The site on this bacterial flavodoxin mixes small loop residues, which offer little beyond backbone and shallow nonpolar surface, with long charged and polar side chains that are costly to remove from water. A nanobody has to accommodate both kinds of surface at once.

Target sequence: MSKILVAYFSASGVTARAAQAIAAAVGGDLYEIAPAQPYTAADLDWTNKQSRSSLEMRDTACRPALAAAVENIQQYDTVFVGFPIWWGIEPRAVDTFLESGDFSGKVMVPFSTSGGSAMPPAERHLREQYPALTWEAGQLVTPRTAGAWAQSALGQ

Starting nanobody: QVQLVESGGGLVQAGGSLRLSCAASRSILSKYIVGWYRQAPGKQRELVADIFINGGTDYADSVKGRFTIARDNAKNTAYLQMNSLKPEDTAVYYCNALRLGVLSATLWGQGTQVTVSS

A model of the two together, with the target as the first chain:
């Protein structure tokens, strides 16, 4: 039986609910990609060009520090990676996570939540940024669709 | 330690209304995503409503338009207003509160029974 990690970054909680549904559906372990410095409401104000989230997304080299490392990453064969779509791509904390450990040889399955953004640009960015990783097709999900999608993605 | 206490369940005739309350024992609920789950006999627990920290809400299709989730941070309480109740809404309703980040926590209430008679 393969071991499954469900890693996610969530700002409002929508992605966290989707990740919980995936983990329950496929028997995965949850890991929150939690920045060491939590986002405040002001940090998440996209209408402010000087907000932390706006500054981070403008800086392609930005890698926010994480609160905790994933324990025993080597045990997992499949890693779901979940995030809200920010500026059409993954938030920088997800990039920190992907660079914080050895994911070579694992099946990486991206998923995202969005009020209006599409999955393909974010998925393309992940494949281009991390071409050495094995990326499966990703999906835009909701908390209610995520579990069934994840089971289907694994052929369950 | 923070505790969640549900109240407001009971027996109601189809078409009726109930208001469920979820009170936290400490004044911190404003930092949590609050959700209502329900579980009917022989079925899996399902998420029926969420209210997020930014005030956004989400509903299961089966309850959309009939149920409204709200929070009152001053009273440290979340509510589920359930209108136009149907026998299919019969379940134990659970409040859930989720806090993200370094102070992460998941809290569950003990549940309150809602029974809708035809």

Residues are numbered sequentially along each chain, not by an antibody scheme, and every edit is in the binder. All structures and outcomes come from computation, with nothing measured in an experiment.

In the starting model, binder Asp50 forms a salt bridge with target Arg17, a helix residue that also hydrogen-bonds to binder Tyr37 and Asn96. Binder Ile33 and Phe52 lie against target Gly13, with Phe52 also covering target Val14. CDR3 reaches target Ser10 and Glu32, while the backbone of framework Leu47 hydrogen-bonds to target Arg144.

The first design combines p.Asn96Ser and p.Leu100Ile in CDR3 and ranks far lower than the start. No reliable binding mode emerges. Serine may be too short to keep the hydrogen bond from Asn96 to target Arg17, and β-branched isoleucine may fit poorly where Leu100 meets target Ser10 and Glu32. Either edit could be responsible.

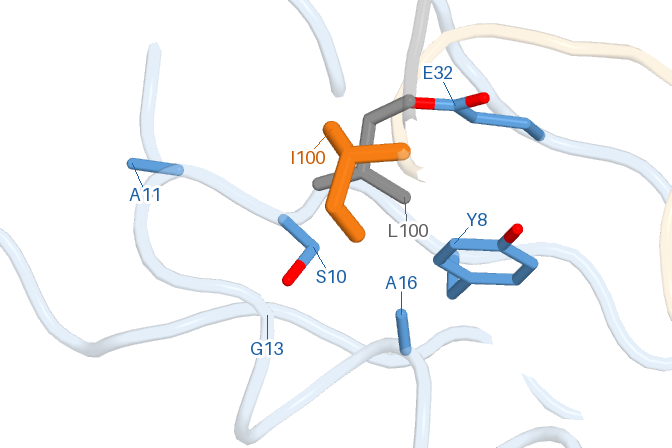
Binder p.Leu100Ile near target Ser10, Ala11 and Glu32, with the old side chain gray, the new one orange and target residues blue. Dashes in these pictures mark polar contacts in a single prediction; the discussion ignores those that don't recur across predictions.

With p.Asp50Met in CDR2 and p.Leu98Ile in CDR3, predicted affinity falls sharply, and the model cannot place the binder with confidence. Methionine lacks the charge that pairs Asp50 with target Arg17. Leu98 only grazes target Ala16, Arg17 and Gln20, so the lost charge is the likelier cause.

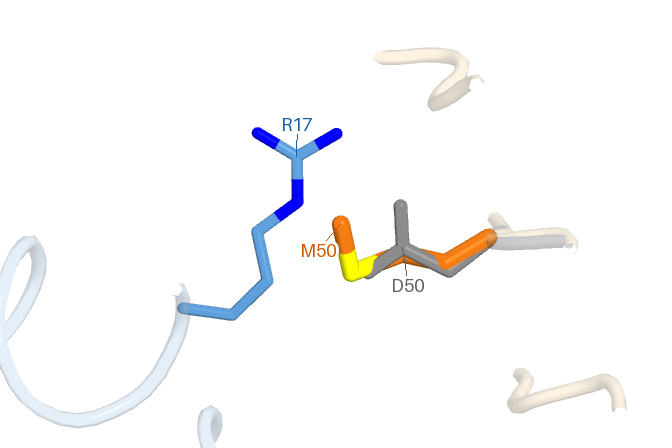
Binder p.Asp50Met, overlaid on the earlier pose, beside target Arg17.

The pair p.Phe52Gln and p.Leu100Lys is computed to be strongly unfavorable and leaves the pose uncertain. Both edits put polar groups where hydrophobic side chains rest on the target, Phe52 on Gly13 and Val14, and Leu100 on Ser10 and Glu32. Any attraction between the lysine and target Glu32 appears insufficient to compensate.

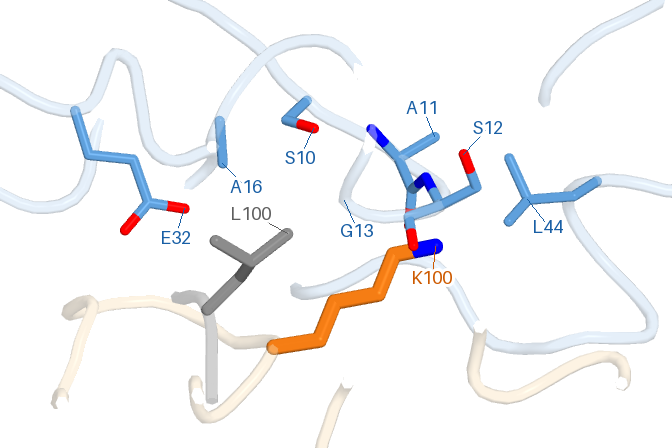
Binder p.Leu100Lys, overlaid on the earlier pose, near target Ser10, Ala11 and Glu32.

Together, p.Ile53Leu in CDR2 and p.Ser104Asn in CDR3 are predicted to stabilize the complex. Ile53 only brushes target Ser12, whereas Leu53 packs against it and forms a backbone-to-backbone hydrogen bond. Position 104 gives up a faint contact with target Glu32, and binder Leu100 gains packing on target Ala11. Moving the branch away from the backbone at 53 may let the loops approach more closely, although neither edit is tested alone. Both are carried forward.

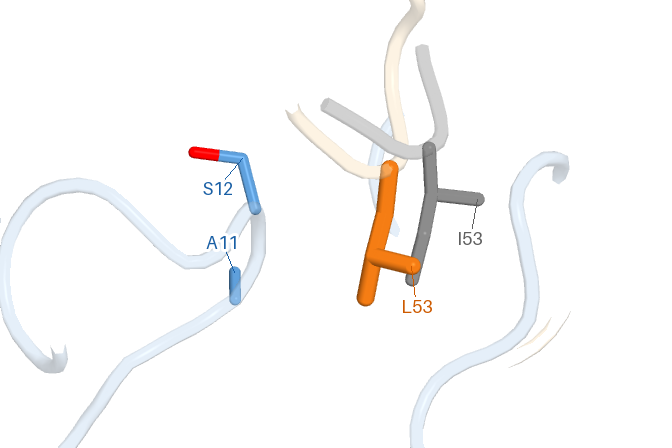
Binder p.Ile53Leu beside target Ala11 and Ser12.

A design carrying p.Asn96Tyr and p.Leu103Tyr in CDR3 ranks far below the best design so far and has no dependable pose. Leu103 has no consistent target contact to lose, but Asn96 hydrogen-bonds to target Arg17, and a ring in its place may crowd the arginine.

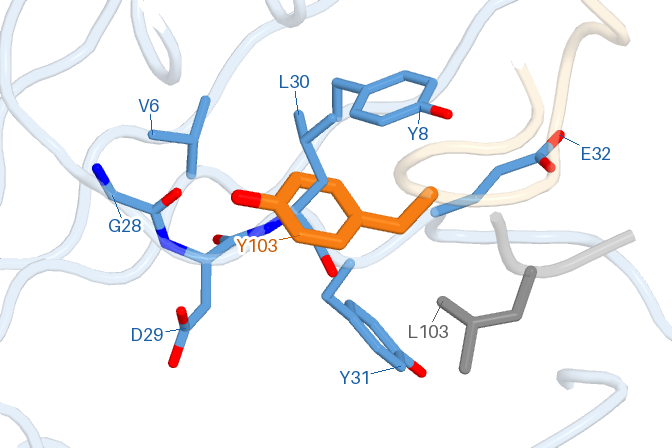
Binder p.Leu103Tyr, overlaid on the earlier pose, with target Tyr8, Leu30, Tyr31 and Glu32.

On its own, p.Phe52Leu is predicted to destabilize the complex severely. Leucine keeps the contact with target Val14 but trades target Gly13 for Ser12, and neighboring binder Leu53 loses its packing and hydrogen bond with that serine. A flat ring probably suits the exposed glycine backbone better and holds CDR2 in position.

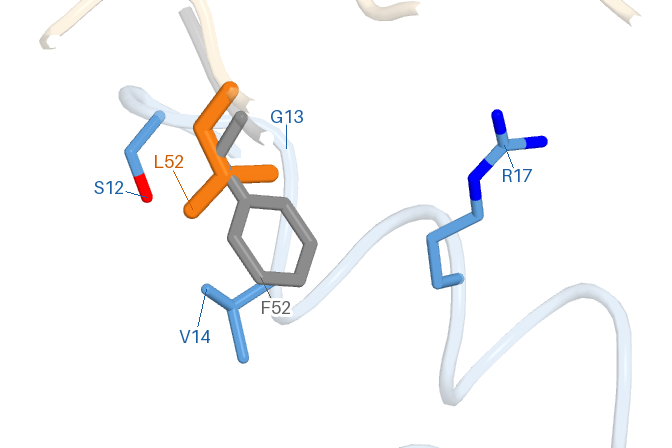
Binder p.Phe52Leu facing target Ser12, Gly13 and Val14.

Predicted affinity drops steeply with p.Gly101Glu in CDR3, and no convincing pose remains. The backbone of Gly101 hydrogen-bonds to target Glu32. Glutamate may bring like charges together or restrict a loop shape that depends on glycine.

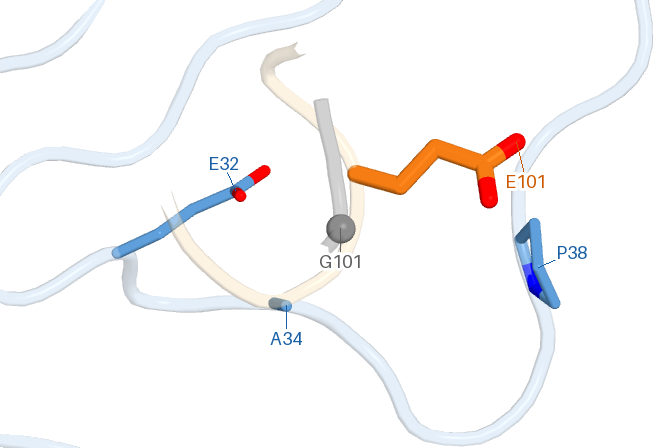
Binder p.Gly101Glu, overlaid on the earlier pose, near target Glu32, Ala34 and Pro38.

The CDR2 edit p.Asn54Ser ranks lower than the best design so far. Asn54 rests against target Ser12, while serine makes no lasting contact, presumably because it is too short to reach.

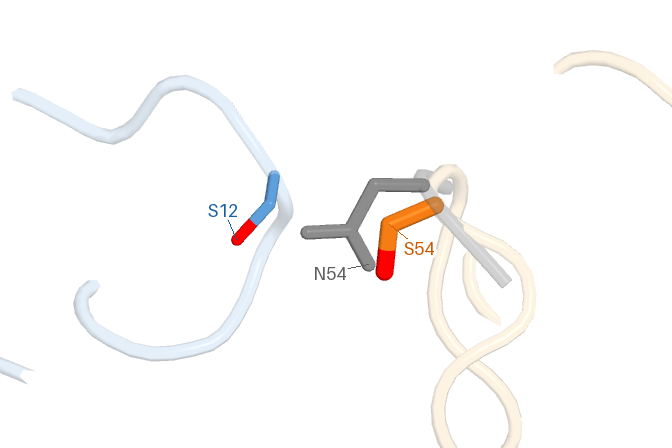
Binder p.Asn54Ser beside target Ser12.

Combining p.Asp50Trp with p.Asn96Tyr is computed to be highly unfavorable. The model finds no trustworthy arrangement. Bulky rings replace both the salt-bridge partner and a hydrogen-bond partner of target Arg17, probably leaving its charge crowded and poorly compensated.

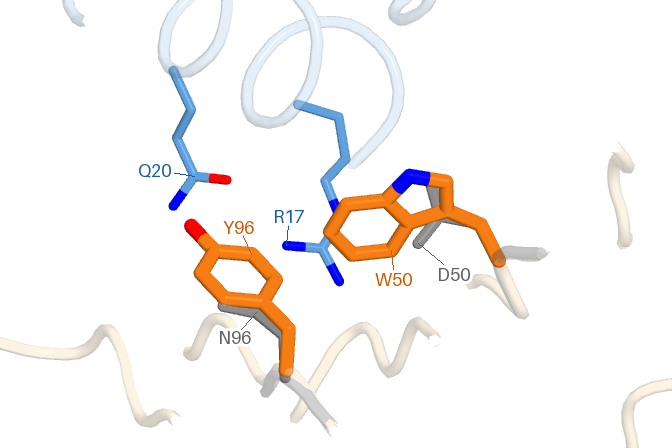
Binder p.Asp50Trp and p.Asn96Tyr, overlaid on the earlier pose, with target Arg17 and Gln20.

With p.Ile33Val in CDR1, predicted affinity rises. Ile33 packs against target Gly13 and Arg17, whereas valine only skims these residues and target Ser12. Binder Leu100 meanwhile gains contact with target Gly13, suggesting that one less carbon gives the surrounding loops room to settle. Val33 is retained.

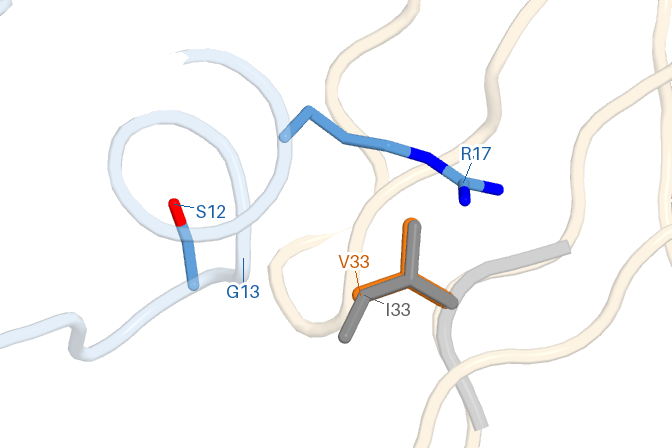
Binder p.Ile33Val near target Ser12, Gly13 and Arg17.

The design with p.Leu29Ile in CDR1 and p.Phe52Tyr ranks higher than the best design so far. Neither residue at 29 keeps a target contact, while Tyr52 preserves the ring over target Gly13 and Val14 and adds target Ser12. Elsewhere, the binder's Val48 backbone hydrogen-bonds to target Arg144, its Leu98 packs on target Ala16, and its Thr106 hydrogen-bonds to target Gln20. Tyrosine is a plausible contributor, but an indirect effect of Ile29 cannot be excluded. Both edits are kept.

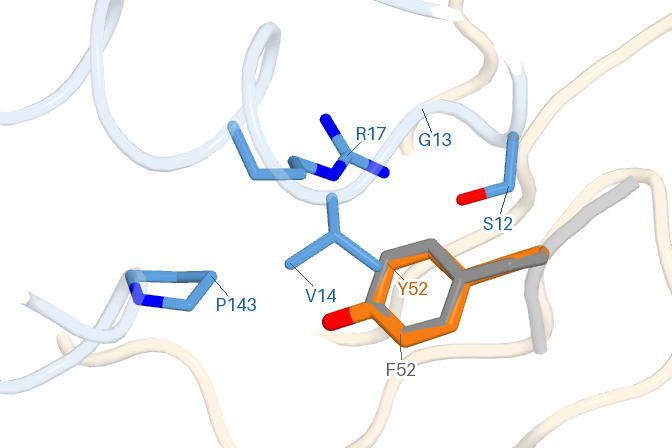
Binder p.Phe52Tyr facing target Ser12, Gly13 and Val14.

The single edit p.Asn96Met is predicted to destabilize the complex greatly. Methionine packs against target Arg17 but gives up the hydrogen bond. Binder Leu47 and Val48 also lose their backbone bonds to target Arg144, despite a new salt bridge from binder Asp61 to that residue. The polar contact at 96 thus seems to help position the wider interface.

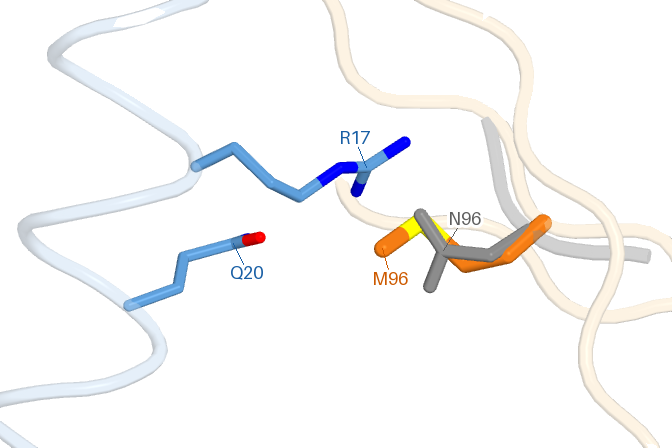
Binder p.Asn96Met beside target Arg17 and Gln20.

Pairing p.Asp50Ala with p.Asn54Arg gives a design that ranks far lower and cannot be placed reliably. Alanine removes the countercharge for target Arg17, and a long cation replaces the compact amide lying against target Ser12. Their effects cannot be separated.

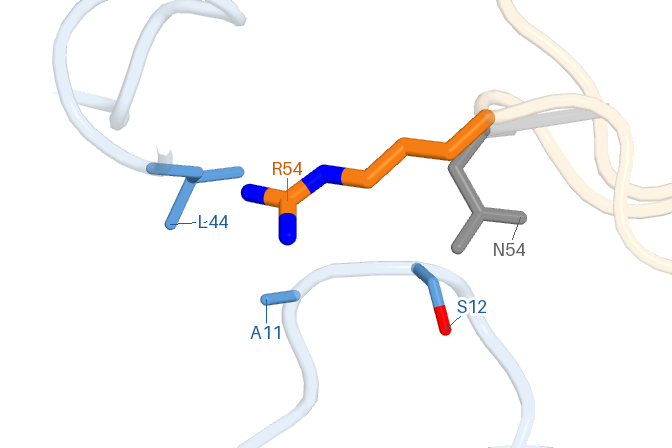
Binder p.Asn54Arg, overlaid on the earlier pose, near target Ala11, Ser12 and Leu44.

Predicted affinity falls a long way with p.Gly35Trp in CDR1 and p.Asp50Gln, and the pose is unresolved. Gly35 lies just within reach of target Arg17, so tryptophan may fill space the arginine needs. Glutamine can accept hydrogen bonds but cannot supply the charge of Asp50.

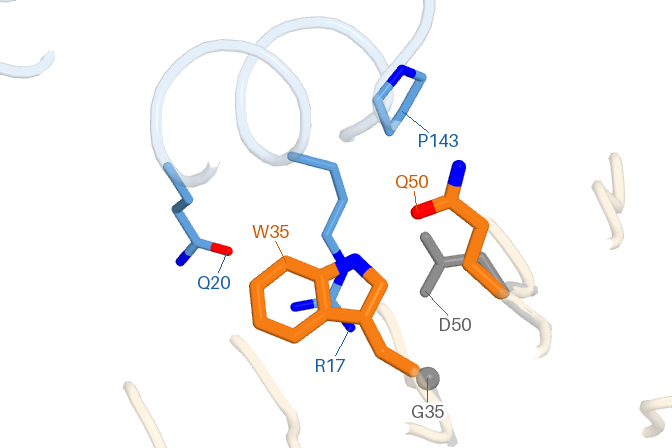
Binder p.Gly35Trp and p.Asp50Gln, overlaid on the earlier pose, with target Arg17, Gln20 and Pro143.

The edits p.Gly35Arg and p.Tyr52Phe are together computed to be very unfavorable, with no clear binding mode. Phenylalanine at 52 is tolerated in earlier designs, so the likelier problem is the new arginine, which would add bulk and positive charge beside target Arg17.

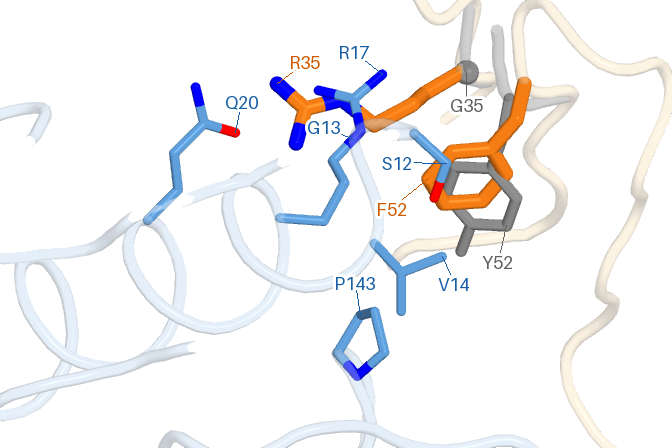
Binder p.Tyr52Phe and p.Gly35Arg, overlaid on the earlier pose, with target Gly13, Val14 and Arg17.

A design with p.Val34Asp in CDR1 and p.Asp50Trp ranks much lower and yields no credible pose. Val34 has only marginal contact with target Arg17, and an acid there apparently cannot replace the salt bridge from Asp50. It may also disturb the nanobody's own packing.

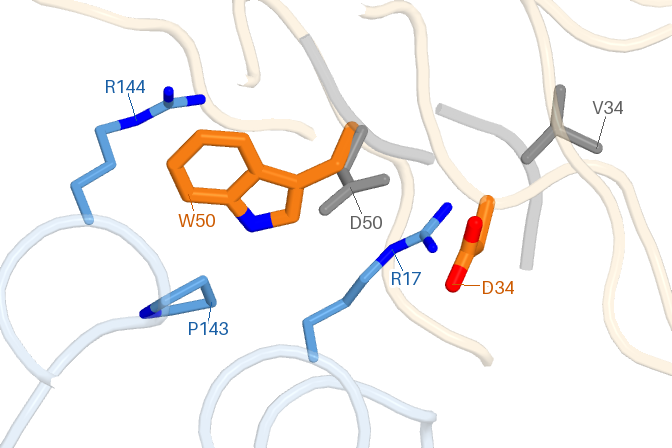
Binder p.Asp50Trp and p.Val34Asp, overlaid on the earlier pose, with target Arg17, Pro143 and Arg144.

The CDR2 edit p.Tyr59Asn leaves predicted affinity essentially unchanged. Both residues hydrogen-bond to target Arg144 through the backbone, which probably explains why the side chain matters little. Tyr59 stays.

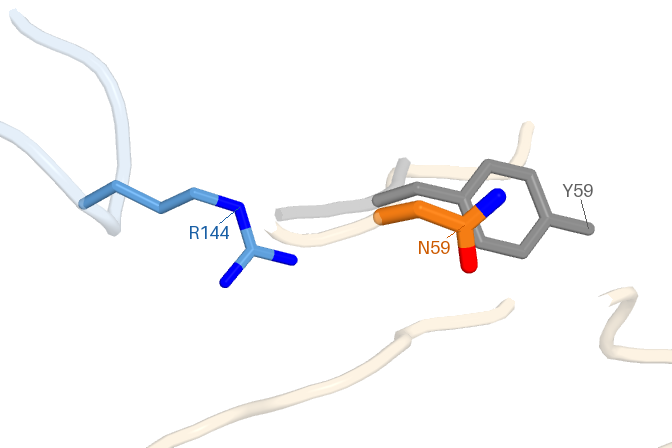
Binder p.Tyr59Asn beside target Arg144.

The best design overall carries p.Leu29Ile, p.Ile33Val, p.Phe52Tyr, p.Ile53Leu and p.Ser104Asn. It ranks far higher than the start, and its interface is predicted with confidence.

Final nanobody: QVQLVESGGGLVQAGGSLRLSCAASRSIISKYVVGWYRQAPGKQRELVADIYLNGGTDYADSVKGRFTIARDNAKNTAYLQMNSLKPEDTAVYYCNALRLGVLNATLWGQGTQVTVSS

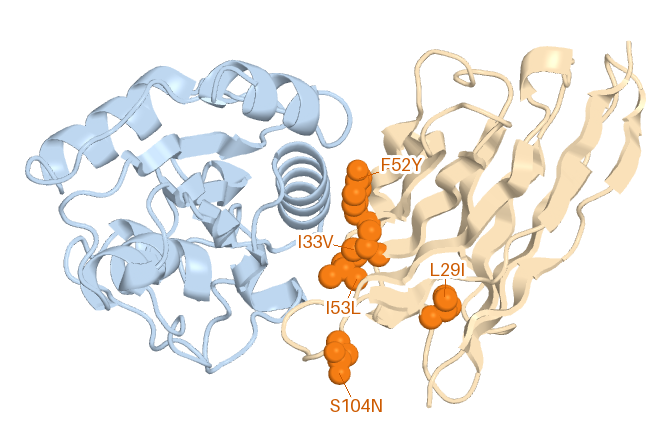
The whole final complex, with the target pale blue, the binder pale orange and side chains that differ from the start shown as orange spheres.

The predictions favor a compact polar pocket for target Arg17, built from an acid at binder position 50 and hydrogen-bond partners at 37 and 96, with Val33 and Gly35 leaving room. Every design that replaces Asp50 or Asn96 ranks far lower, although only Asn96 is changed alone. Along target Ser10 to Val14, they favor an aromatic ring at binder 52 and the reach of Asn54, with leucines at 53 and 100 supplying further packing. Binder Gly101 offers backbone to target Glu32, Leu98 covers target Ala16, and Thr106 hydrogen-bonds to target Gln20. Target Arg144 is held by the backbone of binder residues 47, 48 and 59 and by a salt bridge from Asp58. The predictions argue against bulk or positive charge beside target Arg17, loss of that arginine's polar partners, a nonaromatic residue at binder 52 and an acid at binder 101.